# A nanobody against Pseudoalteromonas alanine acetyltransferase

The starting design is a 124-residue nanobody modelled against alanine acetyltransferase from Pseudoalteromonas. All structures and effects described here are computed, not measured, and rest on an assessment of the predicted interface.

Target sequence: MEFATERLVIRPIRHRDSNQLLHLLNLPQVKAYNDYGDSLTDIDLKCMIQMDIERFYERVGGRFCLVCKQSNLIIGCIGFYREDGDIDGIYLGYELAPEHWGNGIMYEALNHLLKQKKQLPFSGTTVLARVSPENQRSLRLLVRLGFGYVSEGLYRLVL

Starting nanobody: EVQLVESGGRLVRTGGSLRLSCAASGFSISDFLMGWFRQAPGKEREVVAAISGGLGTTWHADFVKGRFTISRDNAKNTVYLQMNSLKPEDTAVYYCAALWIPGAGPTFEKKEYWGQGTQVTVSS

Predicted starting complex, target first:
């Protein structure tokens, strides 16, 4: 399952990606906007990747890597996952390397990916996003993608 | 309340076998990646084996390959480590851990739970 945009290849995460993802997710600016707590370890990445592979298999989400066509490097990721007991929708999360912020890359990726509907690794039409009110970049991105406010820190898009 | 309780650690002779158990409460092991870790005196903690919550996919460290086997019983909410052909260098405190990482995004912390550990001692 692979998608292409103007600047990106969007594909499922795999164990081979572990080192590049470990570096990306541990960048201070990325950690500051992601509430992972302490730095992620090599073991955390193995767990994360294995859980995402199983999410794809079970059709309950999974994580995509954003590969820059120009550099052939992973520059971000987009993930979908369900929480325990939540049957109404699927949660969306994303990360992007700081040097690529402000260039419309995450909008390009999410706008394309969310249009794929039946090719997405989950059933249902409701996508949810939790975002801290202080994270204005993410808030503006979600609004631009058509997400609507539900409650403090929670936004929704019906596909 | 989340709890992981290891049991089964004891003194055994080289070449012997042990089975460790990790009983979980407060969450379903089928939702987590479950793992066994060990720490010998003066050494860094290291992963021994892991089993995924959904598919039950297993992974074993090279230093225990062919000797140790991780397994689970979802009905008992329990994870096991079968340890065969034990060596003195396997002497350590063995810990059970549960790890859950959201698929992506900034809205949830990872969940990481650890047991108190069980001592395994392998005599020559």
């Amino acid at each position: 399952m692979e998608f292409a945009t103007e600047r990106l290849v969007i594909r499922p995460i795999r164990h081979r990606d572990s080192n590049q993802l470990l570096h990306l997710l541990n960048l201070p600016q990325v950690k500051a906007y992601n509430d992972y707590g302490d730095s992620l370890t090599d073991i955390d990445l193995k767990c994360m990747i294995q859980m995402d592979i199983e999410r794809f298999y079970e059709r309950v989400g999974g994580r995509f890597c954003l590969v820059c066509k120009q550099s052939n490097l992973i520059i971000g990721c987009i993930g979908f996952y369900r929480e325990d007991g939540d049957i109404d929708g699927i949660y969306l999360g994303y990360e992007l390397a700081p040097e690529h912020w402000g260039n419309g890359i995450m909008y390009e990726a999410l706008n394309h990916l969310l249009k794929q509907k039946k090719q997405l690794p989950f059933s249902g039409t409701t996508v949810l996003a939790r975002v801290s009110p202080e994270n204005q970049r993410s808030l503006r991105l979600l609004v631009r993608l058509g997400f609507g406010y539900v409650s403090e820190g929670l936004y929704r898009l019906v596909l | 309340e989340v709890q992981l309780v290891e049991s089964g650690g004891r003194l055994v002779r080289t070449g012997g076998s042990l089975r460790l158990s990790c009983a979980a409460s407060g969450f379903s092991i089928s939702d987590f990646l479950m793992g066994w870790f060990r720490q010998a005196p003066g050494k860094e903690r290291e992963v021994v084996a892991a089993i995924s919550g959904g598919l039950g996919t297993t992974w074993h460290a090279d230093f225990v390959k062919g000797r140790f086997t991780i397994s689970r019983d979802n009905a008992k909410n329990t994870v096991y480590l079968q340890m065969n052909s034990l060596k003195p260098e396997d002497t350590a405190v063995y810990y059970c851990a549960a790890l859950w990482i959201p698929g992506a995004g900034p809205t949830f912390e990872k969940k990481e739970y650890w047991g108190q550990g069980t001592q395994v001692t392998v005599s020559s």

Numbering runs sequentially along each chain and follows no antibody scheme. The nanobody sits against a helical stretch of the target, with framework residues Phe37 and Val47 on target Ile43, and its own Leu33 and Leu99 on target Cys47. CDR2 gathers around target Glu54, forming hydrogen bonds through the side chains of Ser52 and Thr57 and the backbone of Gly54 and Leu55. CDR3 reaches the target's strands at Arg63, Tyr81, Gly93 and Arg130, while its Lys110 pairs with target Asp44.

Every mutation is in the nanobody. Each mutant is built on and compared with the working design, the best one so far.

## G103E

Next to the working design, the G103E mutant is predicted to bind the target worse. Gly103 in CDR3 hydrogen-bonds through its backbone to target Arg63. Glutamate could in principle pair with that arginine, but the mutant cannot be placed reliably. The loop may need glycine's small size or flexibility here.

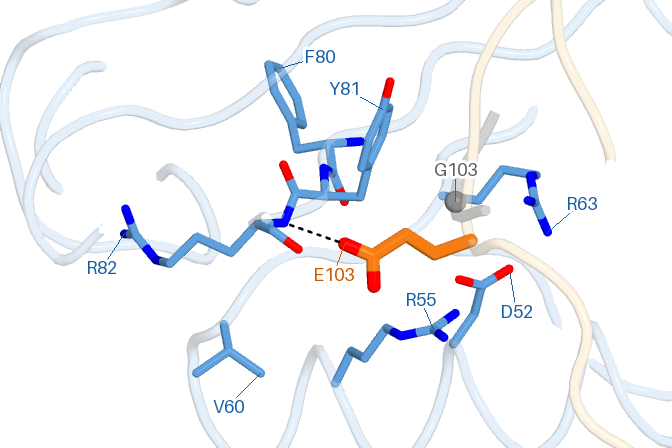
G103E near target Arg55, Arg63 and Tyr81, with the old side chain in gray, the new one in orange and target residues in blue. These views use one predicted model apiece and draw its polar contacts as dashes; the discussion ignores those that don't recur across predictions.

## G103Q+P106R

With G103Q+P106R in place, the nanobody is expected to bind more loosely. Beforehand, Gly103 bonds to target Arg63 and Pro106 only grazes target Tyr33, Asn34, Asp35 and Arg130. The new contacts are uncertain. Crowding at position 103 could be responsible, as could repulsion between the new arginine and target Arg130.

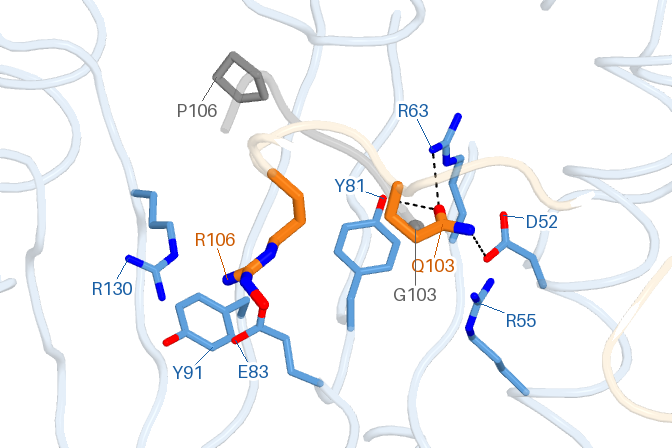
G103Q+P106R with target Arg63, Tyr81 and Arg130.

## T57A+K110Y

Introducing T57A+K110Y is predicted to lower binding. Alanine lacks the hydroxyl that bonds to target Glu54, and tyrosine lacks the charge for the salt bridge to target Asp44. No dependable binding mode emerges, and the two losses cannot be weighed separately.

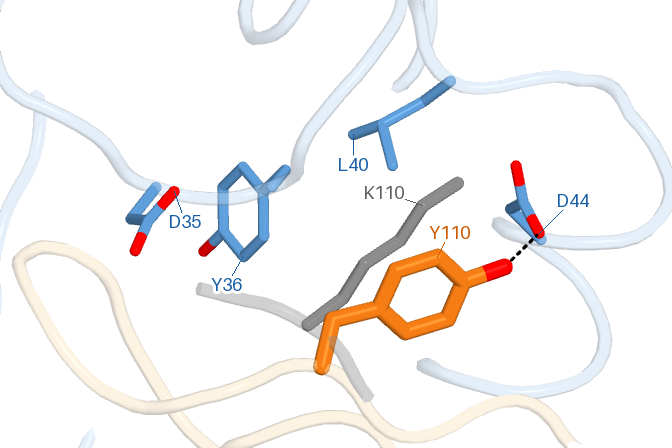
K110Y with target Tyr36, Leu40 and Asp44.

## L55Y+G103F

The computed binding outlook for L55Y+G103F is negative. Leu55 rests on target Glu54 and Tyr57, while the Gly103 backbone meets target Arg63. An aromatic ring may be too bulky at either site, though the mutant's placement is too uncertain to show this.

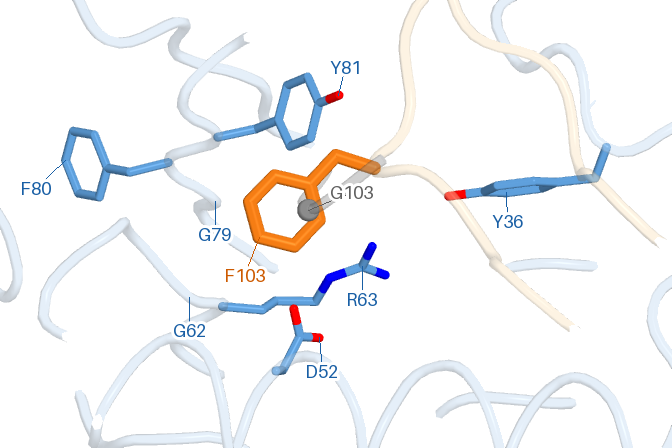
G103F with target Tyr36, Arg63 and Tyr81.

## S52T

Compared with the working design, S52T is modelled as a poorer binder. Ser52 hydrogen-bonds to target Glu54. Threonine keeps the hydroxyl, yet the mutant finds no clear seat on the target, suggesting little room for an added methyl group.

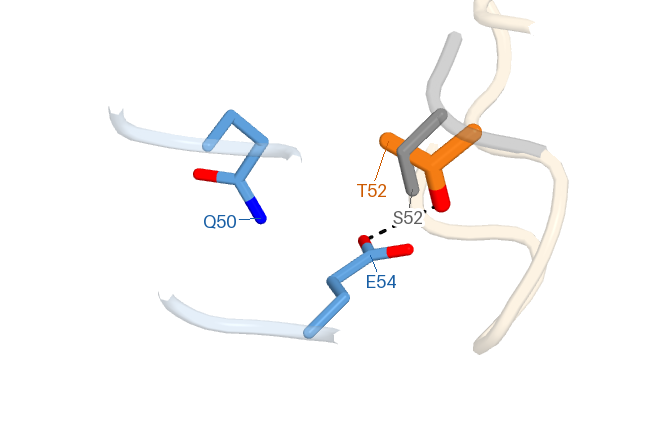
S52T with target Gln50 and Glu54.

## L55K

Once it carries L55K, the nanobody is predicted to hold the target more loosely. Lysine offers a charge complementary to target Glu54, but no trustworthy arrangement results. Leucine's branched, nonpolar surface probably lies better against target Tyr57 and the carbon chain of Glu54.

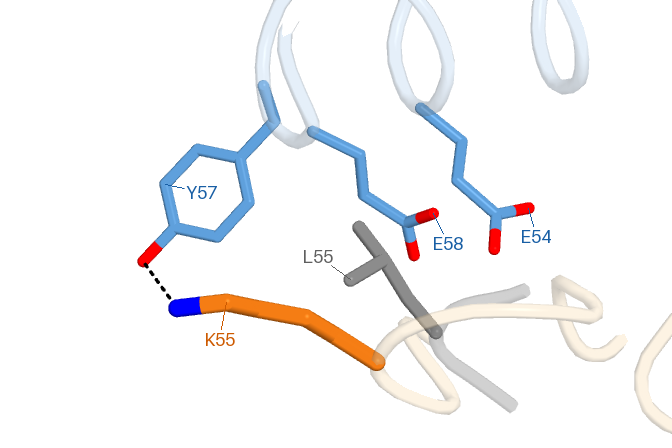
L55K with target Glu54, Tyr57 and Glu58.

## I101L+A104P

Introducing I101L+A104P is expected to weaken binding. Ile101 lies against target Asp44 and Met48, its backbone bonded to target Arg55, and Ala104 sits on target Gly93. The mutant's contacts are unresolved. Leucine moves a branch point and proline restricts the backbone, so either could disturb the fit of CDR3.

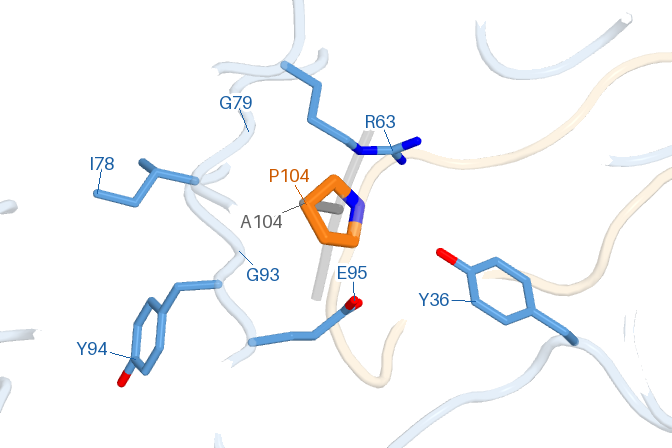
A104P with target Gly93, Tyr94 and Glu95.

## G53I

For G53I, the binding prediction is unfavorable. Gly53 only brushes target Glu54, and the mutant has no well-defined position, so direct contacts do not explain the result. Isoleucine may distort the turn that presents the neighboring hydrogen-bonding groups.

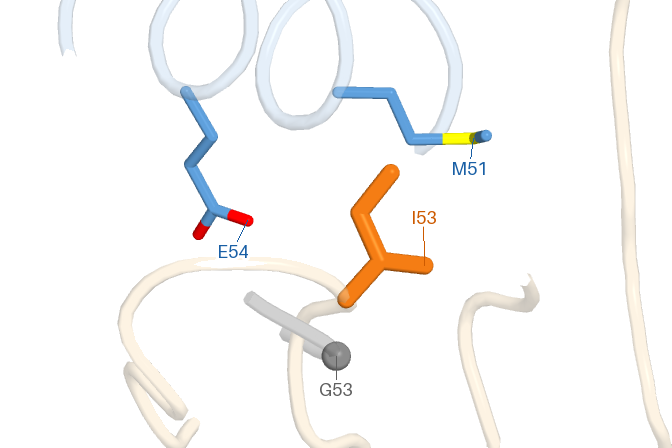
G53I with target Met51 and Glu54.

## T57V+P106E

Next to the working design, T57V+P106E is predicted to bind better. Val57 gives up threonine's hydrogen bond to target Glu54 and leans on target Gln50. Where Pro106 makes only glancing contact, Glu106 lies against target Tyr33, Val131 and Asn135 and hydrogen-bonds to target Ser132, at both backbone and side chain, and to Asn135. Such a loop, rich in donors, suits a carboxylate.

Elsewhere, Ile101 gains contact with target Tyr36, Phe37 leaves target Ile43, and Glu112 no longer lies near the like charge of target Asp44. The new hydrogen bonds are a plausible source of the gain, but neither mutation is tested alone. Both enter the working design.

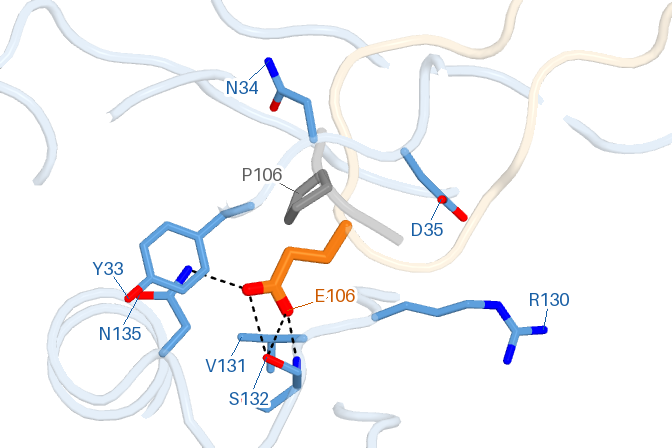
P106E with target Tyr33, Val131, Ser132 and Asn135.

## W100Y+G103D

With W100Y+G103D added, the nanobody is expected to bind far more loosely. In the working design, Trp100 covers target Met51 and Tyr81, and Gly103 now lightly touches target Tyr36, Arg55, Arg63 and Tyr81. The mutant cannot be positioned with confidence. A smaller ring may cost packing, and the result again fits a need for glycine at 103.

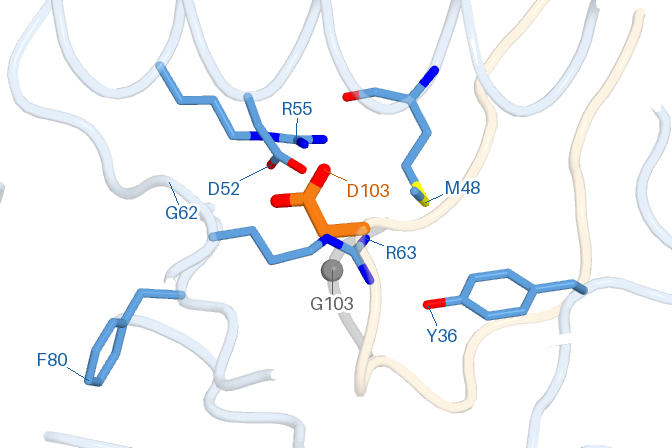
G103D, overlaid on the earlier design's pose, with target Asp52, Arg55 and Arg63.

## F32K+F108K

Introducing F32K+F108K is predicted to lower binding sharply. Phe108 nestles against target Tyr81, Tyr91 and Arg130, whereas Phe32 has no lasting contact with the target. The lysines' contacts are unknown. Lys108 may lose aromatic packing and repel target Arg130, and Lys32 could unsettle the nanobody's own loops.

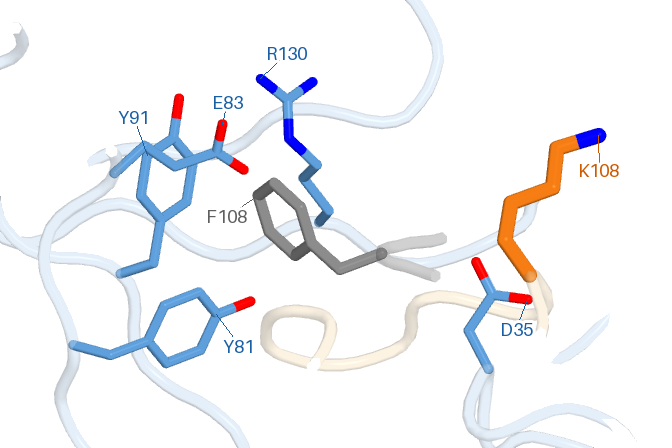
F108K, overlaid on the earlier design's pose, with target Tyr81, Tyr91 and Arg130.

## S52K+G56Y

The modelled binding outlook for S52K+G56Y is strongly negative. Ser52 touches target Gln50 and bonds to target Glu54, which Gly56 merely skims. No convincing complex forms with the larger residues. As with S52T, the short serine may provide a geometry that is hard to replace, although Tyr56 could also disrupt the turn.

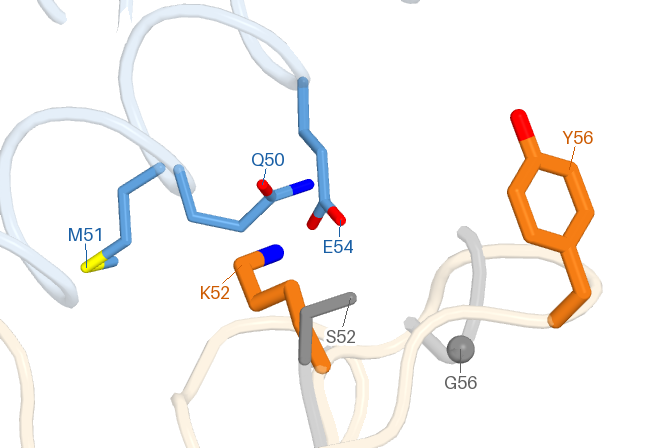
S52K+G56Y, overlaid on the earlier design's pose, with target Gln50, Met51 and Glu54.

## W59Q+I101E

Against the working design, W59Q+I101E is predicted to bind much worse. Trp59 lies along target Lys46, and Ile101 fits among target Tyr36, Asp44, Cys47 and Met48. The mutant's orientation is uncertain, but a carboxylate would probably be unwelcome on a largely nonpolar patch beside an aspartate. Losing the tryptophan ring may also matter.

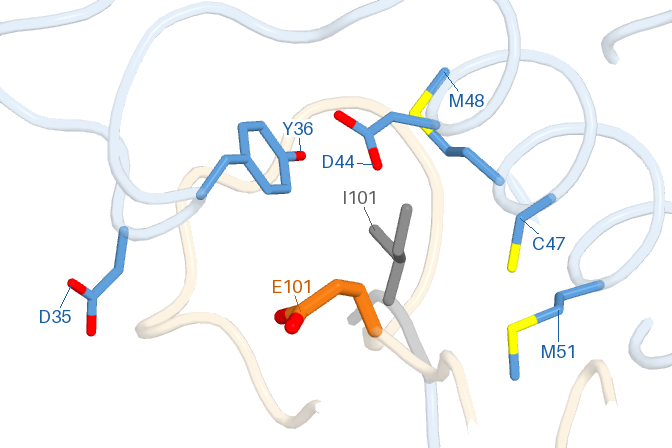
I101E, overlaid on the earlier design's pose, with target Tyr36, Asp44, Cys47 and Met48.

## L33F+T107D

Once it carries L33F+T107D, the nanobody is expected to bind more tightly. Leu33 at this stage contacts only target Cys47, whereas the broader phenylalanine spans target Ile43, Lys46 and Cys47 on successive helical turns. Asp107, like threonine before it, only grazes target Asp35 and Arg130, and it also brushes target Tyr81.

The wider packing is the more visible change, though attraction between Asp107 and target Arg130 may contribute. Both mutations are carried forward.

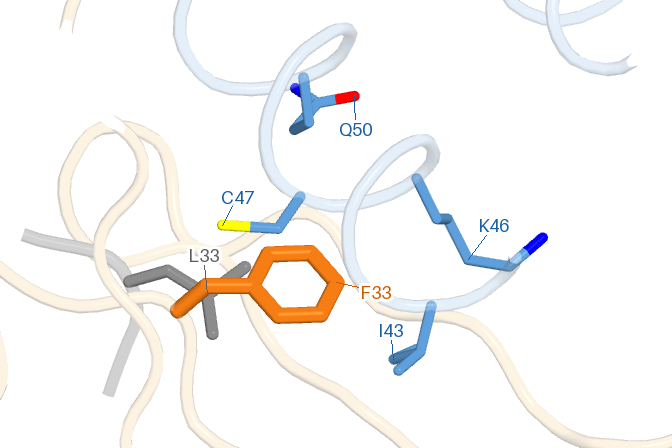
L33F with target Ile43, Lys46 and Cys47.

## P102R

Introducing P102R is predicted to raise binding greatly. Pro102 rests on target Tyr36, while Arg102 lies against target Arg55 and Tyr81. Arginine's long chain and flat guanidinium group can pack against aromatic rings and even other arginines, and it forms no salt bridge here.

The nanobody also shifts on the target. Its Gly105 gains a backbone hydrogen bond to target Glu95, and Glu106 recovers contact with target Val131 and a bond to the backbone of target Ser132. Removing proline's constraint may let the loop settle, so the benefit need not come from the new side chain's contacts alone. P102R joins the working design.

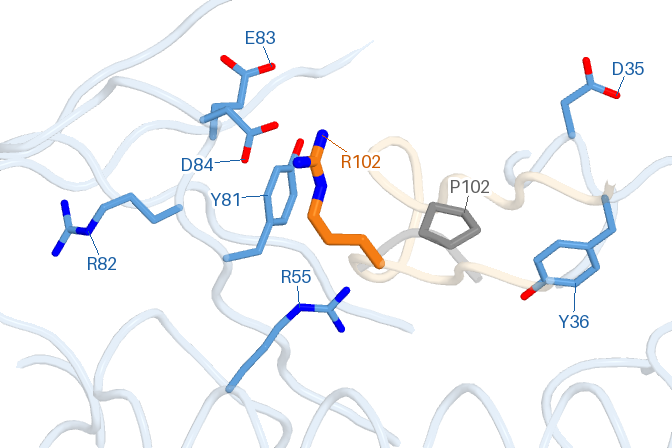
P102R with target Tyr36, Arg55 and Tyr81.

## G105V

For G105V, the computed effect on binding is negative. Valine trades glycine's backbone hydrogen bond to target Glu95 for packing against target Tyr94 and Glu95. Arg102 leaves target Arg55 and forms a salt bridge with target Glu83, but also approaches the like charge of target Arg130. Ala104 gains target Tyr81, while Leu99 loses target Ile43 and Cys47. The new contacts apparently fail to repay this rearrangement, and Gly105 stays.

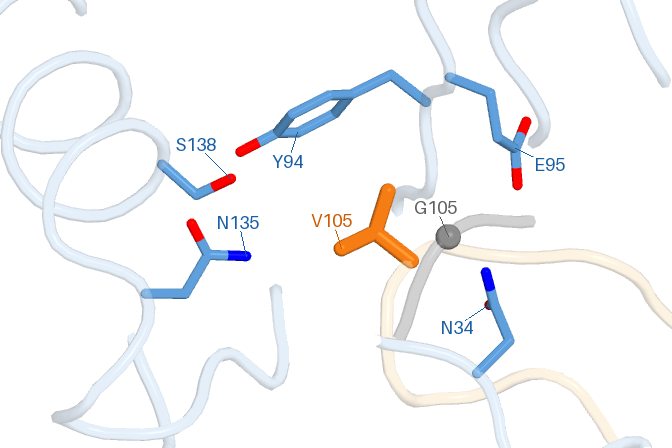
G105V with target Tyr94 and Glu95.

## W100N+I101Y

Next to the working design, W100N+I101Y is predicted to bind worse. Asn100 still touches target Met51. Tyr101 keeps isoleucine's contacts with target Asp44, Cys47, Met48 and Arg55 and adds a hydrogen bond to Asp44. However, Phe33 loses target Ile43 and Lys46, and Phe37 also loses Ile43. The larger tyrosine may lever the nanobody away from the helix, or asparagine may substitute poorly for tryptophan's broad surface. Neither mutation is kept.

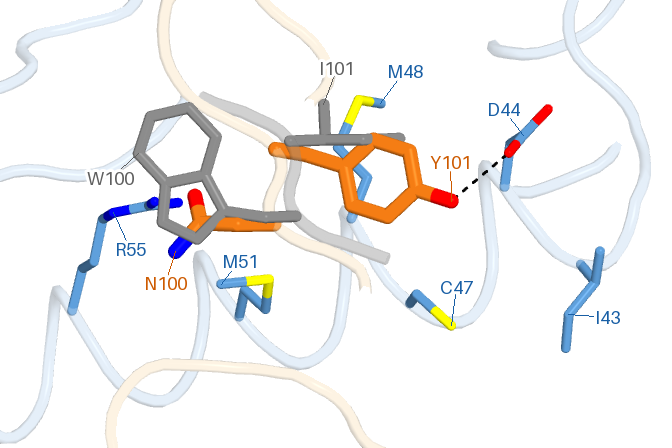
W100N+I101Y with target Asp44, Cys47, Met48 and Met51.

## The resulting design

The best design overall is T57V+P106E+L33F+T107D+P102R. It is predicted to bind far better than the starting nanobody, and its interface is modelled with confidence.

Final sequence: EVQLVESGGRLVRTGGSLRLSCAASGFSISDFFMGWFRQAPGKEREVVAAISGGLGVTWHADFVKGRFTISRDNAKNTVYLQMNSLKPEDTAVYYCAALWIRGAGEDFEKKEYWGQGTQVTVSS

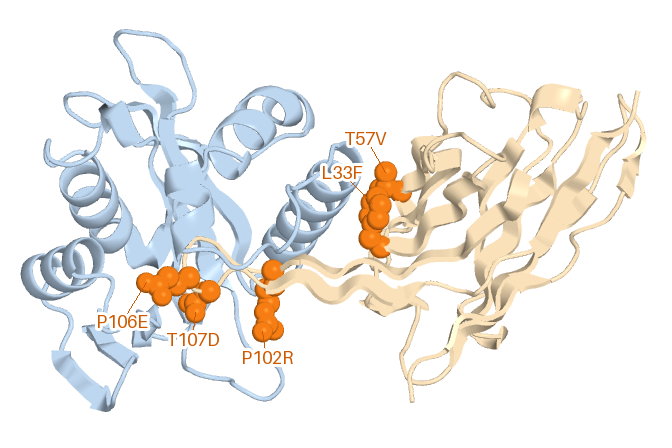
The whole final complex, with the target in pale blue, the nanobody in pale orange and the side chains that differ from the start as orange spheres.

## What this target wants from a binder

Along the target's helical face, from Ile43 to Met51, the predictions favor nonpolar cover: aromatic side chains at nanobody positions 33, 37, 59 and 100, and aliphatic ones at 47, 57, 99 and 101. Polar anchors flank this patch. Lys110 pairs with target Asp44, and a compact CDR2 holds target Glu54 through Ser52 and its backbone, with Leu55 against target Tyr57.

In CDR3, they favor arginine at 102, lying on target Arg55 and Tyr81, the only gain traced to a single mutation. Small residues at 103 to 105 let the loop approach target Arg63, Gly93 and Glu95. Acidic residues follow, with Glu106 bonding to target Ser132 and Asn135, and Asp107 forming a salt bridge with target Arg130 in the final model. Phe108 ends up against target Tyr36 and Leu40.

The predictions disfavor the side chains tried in place of glycines 53, 103 and 105, extra bulk at 52, and lysine at 55. Paired mutations also caution, less directly, against charge at 101 or 108 and a smaller residue at 100. An added hydrogen bond or salt bridge is not enough to improve predicted binding when packing on the target helix is lost along with it.